# Nanobody side-chain chemistry at a mixed apolar and polar site

A surface that places exposed phenylalanines and leucines beside acidic residues poses two demands: a binder has to cover the apolar side chains while leaving the polar groups either solvated or hydrogen-bonded. The site examined here, on ribosomal RNA large subunit methyltransferase H from Candidatus Uhrbacteria, spread this chemistry across helices and loops. All structures and binding effects were computed, not measured.

Target sequence (possibly a single domain): MYRFNIVTVGGIKNGPLAELVSHYRKLLRPFAKVDVVEVKEVRRTAKDAFSILLTEHGKEYFTGDFAEQISAWSEHETRTIEFVVAGPFGVDKTVEKNFDATLSLSKFTFPHDVATTLLYEQLYRAMTILAGKTYHY

Starting nanobody (VHH): EVQLVESGGGLVQPGGSLRLSCAASGFTFSLSLESWVRQAPGKGLEWVSYIIPAFNYTNYADSVKGRFTISRDNSKNTLYLQMNSLRAEDTASYYCARLDFPRPWEAVWGQGTLVTVSS

Predicted starting complex, target first:
Amino acid sequence: MYRFNIVTVGGIKNGPLAELVSHYRKLLRPFAKVDVVEVKEVRRTAKDAFSILLTEHGKEYFTGDFAEQISAWSEHETRTIEFVVAGPFGVDKTVEKNFDATLSLSKFTFPHDVATTLLYEQLYRAMTILAGKTYHY
Amino acid sequence: EVQLVESGGGLVQPGGSLRLSCAASGFTFSLSLESWVRQAPGKGLEWVSYIIPAFNYTNYADSVKGRFTISRDNSKNTLYLQMNSLRAEDTASYYCARLDFPRPWEAVWGQGTLVTVSS
Repeated sequence: MYRFNIVTVGGIKNGPLAELVSHYRKLLRPFAKVDVVEVKEVRRTAKDAFSILLTEHGKEYFTGDFAEQISAWSEHETRTIEFVVAGPFGVDKTVEKNFDATLSLSKFTFPHDVATTLLYEQLYRAMTILAGKTYHY
Repeated sequence: EVQLVESGGGLVQPGGSLRLSCAASGFTFSLSLESWVRQAPGKGLEWVSYIIPAFNYTNYADSVKGRFTISRDNSKNTLYLQMNSLRAEDTASYYCARLDFPRPWEAVWGQGTLVTVSS
């Protein structure tokens, strides 16, 4: 089972994005344990996690490549993957260097509520792809 | 296949008003988000506002709340940004963008329209 930490500056206001995030959290339950962490400033929070900064300038992975990368970052489901959602302007380069990797889900910058929703959707897609590979082996 | 074209930019005095348009060709009925983003000269991108048409849900950056209004005319497939009480710091190239939630990597941008707020 995968373990994901989703780290945001603040939360998502009640509304359609919060409901969509709740929906994807339910869909993820068979594949992963998901913990949500709210912080005051963009930072890594877990000592033993592989920590990834989401920023518009991060490395892009397309659907199949992202799924393979999730599997690799988890080290056979033994290591937590932490996703830290930066705002639409990213962070200082000195802060960015504190992370193990960077990730971009879109060539377009959005506020943290949209970016978080996109992250959940892409994690669900990655999990279904990895589950499909498991059945075919 | 979706194309976005912005218009309505120009020179305006502080305190003035301007309305931007973003005409879209092609879209799906699926869950989507349409947004305005701006870039001031020599600065990074700044998200301004979005609308999720399926829920009639809007949101604004704190810097523009109460001054800017995002809206959509579904019959014309056109997104608008009404900008009131304009300030010098609103000077930027304004871009519209559209994203379908299932495929965020296929987000589409317009080419931008320049807004200059100056005496």

Residues were numbered sequentially along each chain, without an antibody numbering scheme. Every mutation was made in the binder, and each design was compared with the template, the best design up to that point.

## CDR3 and its surroundings

The first design, A97W/A107K, had a negative predicted effect. In the starting binder, A97 rested against target F108, and A107 grazed target S106 and F108. The mutant could not be placed reliably. The larger side chains may have crowded this target loop, but their effects were not separable.

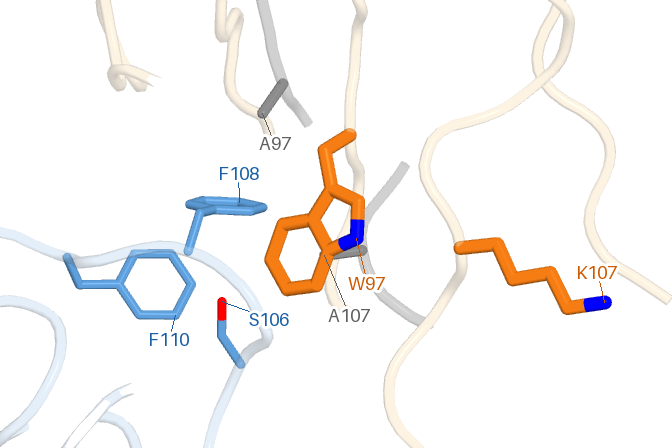
A97W/A107K near target S106, F108 and F110, with old side chains in gray, new ones in orange and target residues in blue. These views use one predicted model apiece and draw its polar contacts as dashes; the discussion ignores those that don't recur across predictions.

With F101R/P102K/A107D, computed binding went down sharply. Binder F101 had covered target T117 and L118, whereas binder P102 and A107 made only glancing contacts. No dependable pose emerged, plausibly because charged groups were poor substitutes beside a partly apolar helix face.

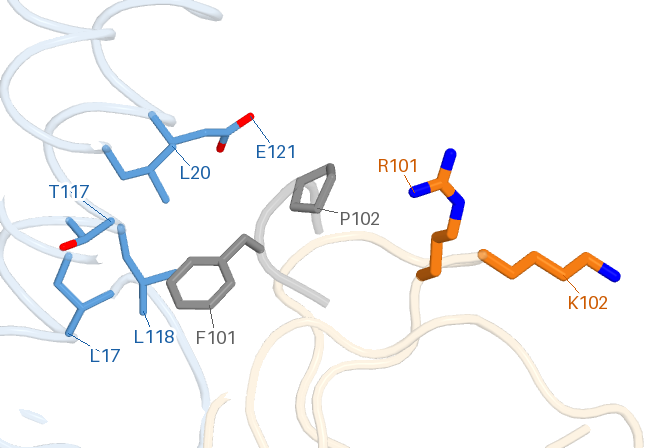
F101R/P102K laid onto the earlier design's pose, near target L20, T117, L118 and E121.

Predicted binding was much stronger with F55V/L99V/W105H. Binder W105 had lain against target F62 and Q122. The histidine contacted target E60, F62 and L105, and hydrogen-bonded to E60 and the backbone of Y61 and L105, suggesting that a small polar ring suited this edge of the site. Binder V99 kept target F110 and exchanged L118 for F108, while binder V55 stayed on target P16. Elsewhere, binder Y57 gained a hydrogen bond to target D113, and binder L31 reached target Y24. No single mutation could be credited, and all three entered the template.

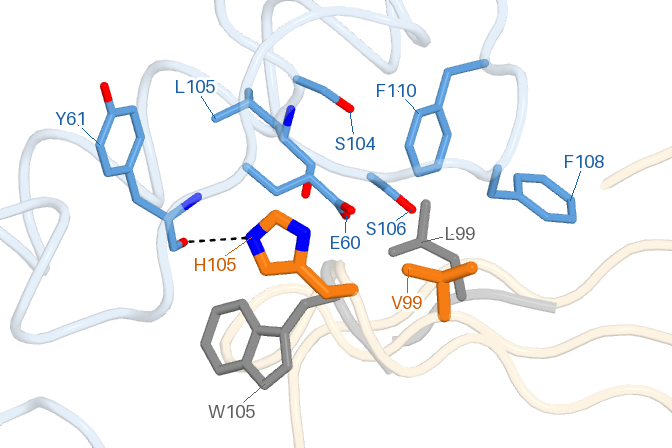
W105H/L99V among target E60, Y61, L105, F108 and F110.

## CDR1, CDR2 and the target helices

Y50N/Y57I/P102F was predicted to be very harmful. Binder Y50 had covered target P111 and V114, and binder Y57 had combined packing on target P16 and L17 with its hydrogen bond to D113. Binder P102 had leaned on target R125. The mutant's placement was uncertain, but both CDR2 rings were gone, and an isoleucine side chain cannot form a hydrogen bond.

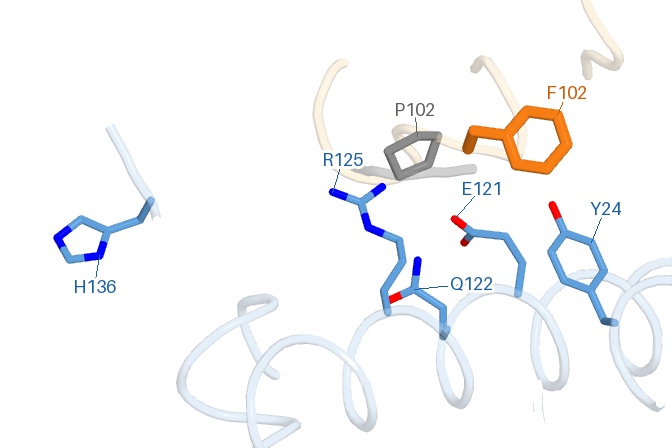
P102F near target Y24, E121, Q122 and R125.

For L31P/L33V/V99P, the predicted effect was strongly negative. Binder L31 had touched target L20 and Y24, while binder L33 and V99 shared target F108 and F110. No reliable complex was obtained. Proline restricts the backbone and removes an amide hydrogen, so CDR1 and CDR3 may have been distorted, and the shorter V33 may have packed less fully.

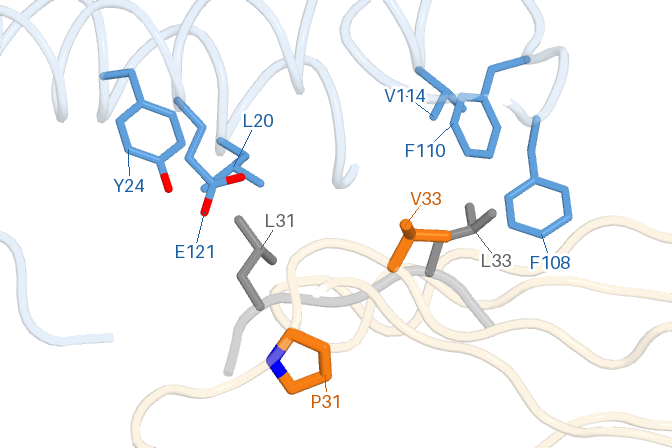
L33V/L31P facing target L20, Y24, F108, F110 and V114.

F29S/P102A was predicted to be harmless but brought no clear gain, so the template was kept. Binder position 29 had no persistent target contact with either side chain. Binder A102 only brushed target E121, Q122 and R125, where proline had packed against R125, and binder L31 lost target L20. Neither replaced side chain appeared essential.

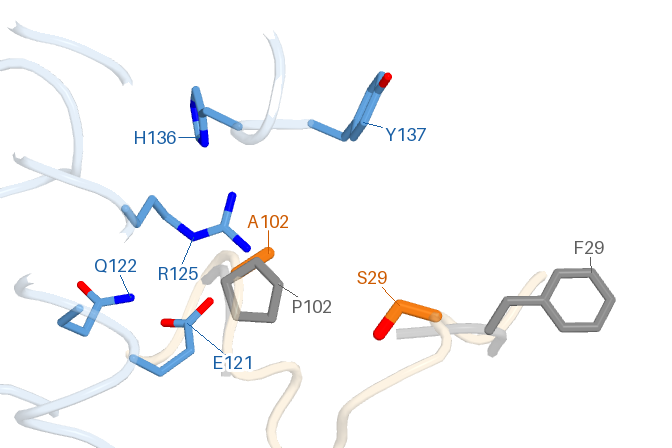
P102A/F29S, shown with target E121, Q122, R125 and Y137.

Computed binding fell steeply with V55W/P102Q. Binder W55 added target L20 to the existing P16 contact. Binder Q102 kept target R125, reached E121 and made a backbone hydrogen bond to Q122. However, binder L31 lost target L20 and Y24, and binder F101 lost target E121. The larger side chains may have gained their contacts by displacing better-placed neighbours.

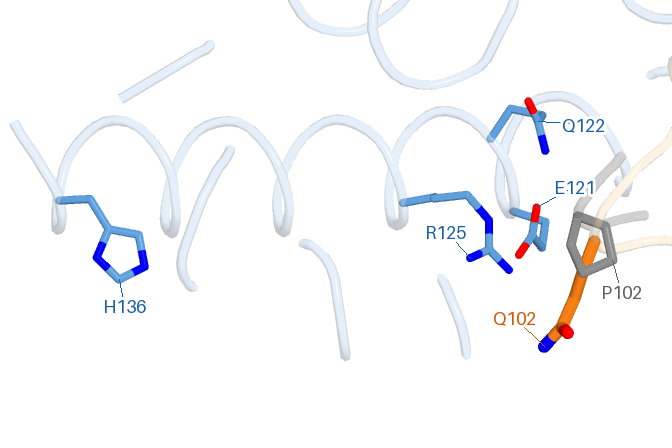
P102Q beside target E121, Q122, R125 and H136.

Y50N/Y57I/P102S gave much weaker predicted binding. No trustworthy pose was available to show what replaced the tyrosine contacts around target L17, P111 and D113. The same two CDR2 mutations had now fared badly with both a large and a small residue at binder position 102, which pointed to the loss of one or both tyrosines without proving it.

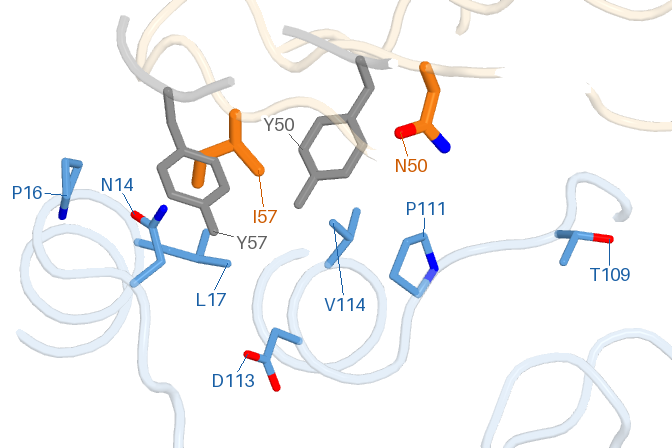
Y57I/Y50N near target P16, L17, P111, D113 and V114.

The predicted effect of Y50G/P104V was negative. Glycine at binder position 50 gave up the packing on target P111 and V114. Binder V104 retained target L105, L118 and the backbone hydrogen bond to S106, but lost Q122. Binder L31 and L33 also shed contacts with the target helices. Removing the aromatic ring, the rigid proline or both may have loosened the fit.

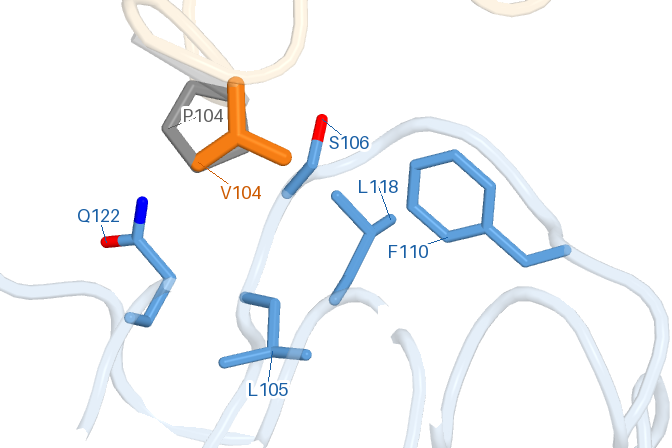
P104V among target L105, S106, L118 and Q122.

## The rim of the interface

Computed binding went up with N56G/P102A/R103H, which became the template. Binder positions 56 and 103 had no stable target contact before or after, and A102 only skimmed target T63 and R125. The packing gained was between binder V55 and target L20. These contacts did little to explain the result, although a change in loop conformation was possible.

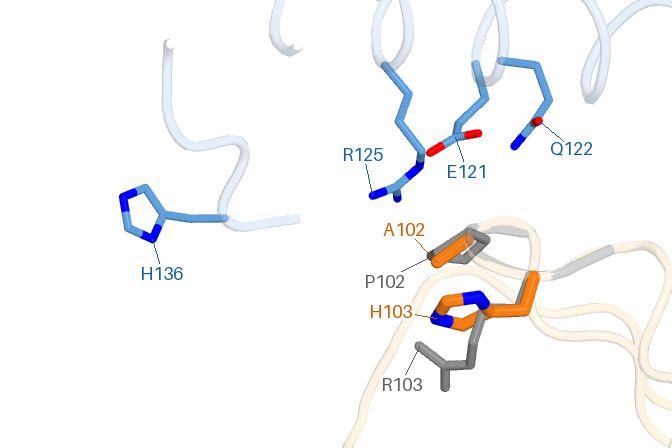
P102A/R103H near target E121, Q122, R125 and H136.

V55F/H105F was predicted to be highly harmful. Binder F55 touched target P16 and L20, as valine had. Binder H105 lay on target E60 and F62 in this template, whereas phenylalanine contacted E60, Y61, S104 and L105 with a ring unable to hydrogen-bond. Binder Y57 lost its bond to target D113, and binder L31 and L33 lost target Y24 and F110, respectively. This was consistent with the earlier gain from the design carrying V55 and H105, but again did not separate the two positions.

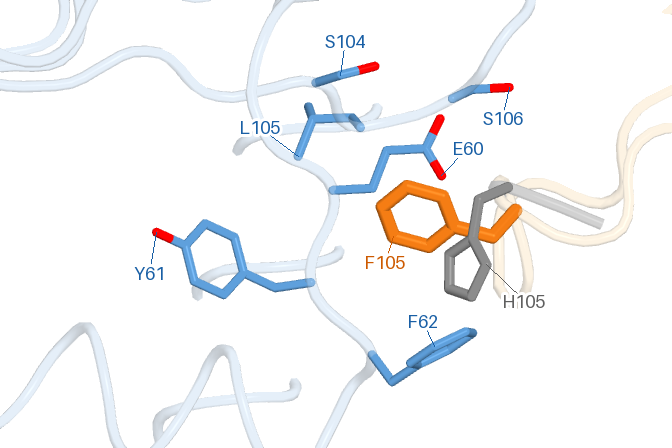
H105F beside target E60, Y61, F62, S104 and L105.

F29S/N59L had a positive predicted effect and was carried into the template. Binder N59, hydrogen-bonded to target D113 in the starting design, no longer had a steady partner. Leucine instead settled on the apolar ring of target P111, and binder W47 gained target F108 and T109. Binder position 29 still made no lasting contact, and F29S had earlier appeared in a neutral design, so N59L was the likelier contributor, although it was not tested alone.

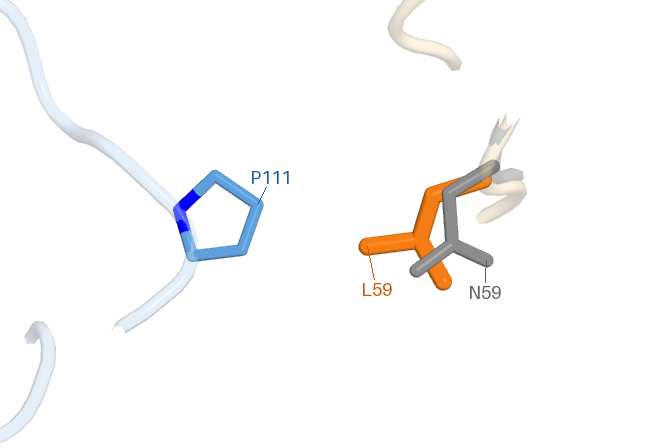
N59L next to target P111.

## The central apolar patch

Predicted binding became much weaker with S29L/S35I/F101Y. Binder L29 made no regular contact, and I35 touched target F108 as serine had. Binder Y101 kept the phenylalanine's contacts and added a hydrogen bond to target T117. However, binder L33 and W47 both lost target F108, and binder L31 lost target Y24. The branched isoleucine may have disturbed the packing around that target phenylalanine, or the new hydroxyl may have been costly to bury.

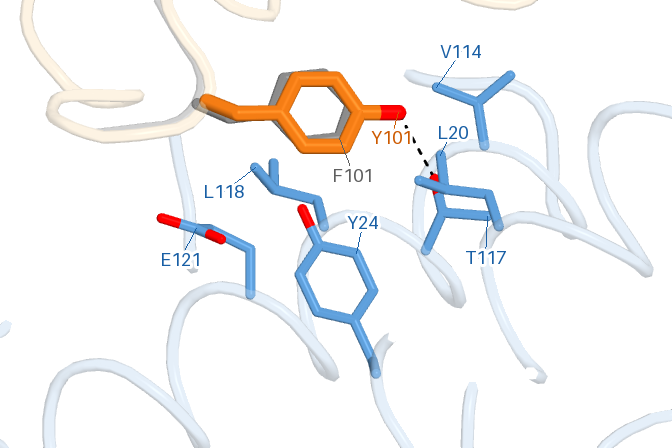
F101Y near target L20, Y24, T117, L118 and E121.

With L33I/F101W/A107L, computed binding went down. Binder I33 kept the leucine's partners, W101 additionally reached target L20, and binder L107 packed against target K107 and F108. Binder W47 also gained a hydrogen bond to target T109. In exchange, binder L31, V99 and W109 lost target Y24, F110 and F108, respectively, suggesting that the added bulk competed with existing packing.

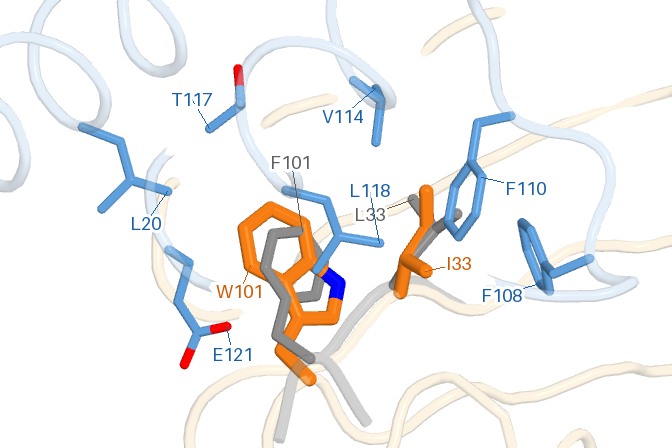
F101W/L33I among target L20, F108, F110, V114 and L118.

L31H/L59Y/F101Y had a large negative predicted effect. In the template, binder L31 lay on target Y24, binder L59 on target P111, and binder F101 on target T117, L118 and E121. The mutant could not be positioned with confidence. Each replacement was larger and more polar, which may have suited these packing contacts poorly.

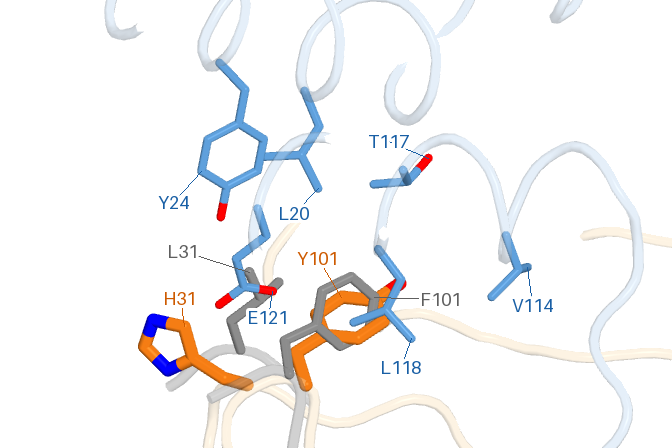
F101Y/L31H near target L20, Y24, T117, L118 and E121.

## The interface as a whole

The best design carried F29S/F55V/N56G/N59L/L99V/P102A/R103H/W105H. Its predicted binding was much stronger than that of the starting nanobody, and its interface was modelled with confidence.

Final sequence: EVQLVESGGGLVQPGGSLRLSCAASGFTSSLSLESWVRQAPGKGLEWVSYIIPAVGYTLYADSVKGRFTISRDNSKNTLYLQMNSLRAEDTASYYCARVDFAHPHEAVWGQGTLVTVSS

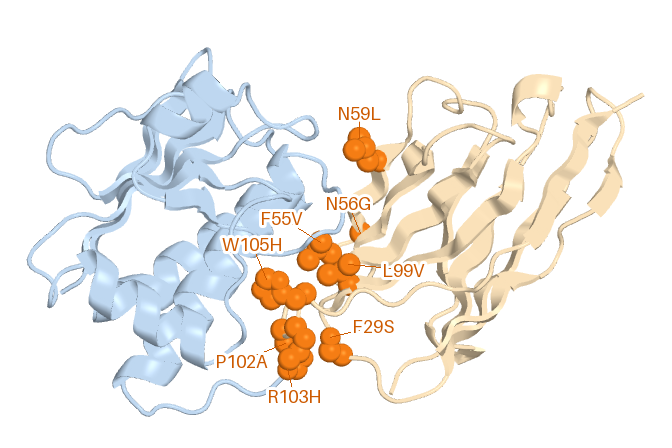
The final complex, with the target in pale blue, the binder in pale orange and side chains that differ from the start as orange spheres.

The predictions favored a closely fitted, mostly apolar cradle for target F108, built from binder L33, S35, W47, A97, V99 and W109, with L33 and V99 also covering target F110. On the helical face, they favored phenylalanine at binder position 101 over target T117 and L118, and leucine at 31 against target Y24. Binder P104 supplied further packing and a backbone hydrogen bond to target S106.

Around this centre, the preferred designs had histidine at binder position 105, able to hydrogen-bond to target E60 and the nearby backbone. In CDR2 they kept tyrosines at 50 and 57, which combined packing with hydrogen bonds to the target T109 backbone and D113. They also placed a compact valine at 55 on target P16 and a leucine at 59 on target P111.

The predictions disfavored combinations that removed the CDR2 tyrosines, put charges or new prolines at packing positions, or added bulk at binder positions 35, 55, 97, 101 or 107. Because mutations were always made together, these preferences were inferences. Added contacts repeatedly accompanied weaker predicted binding when established contacts were lost elsewhere.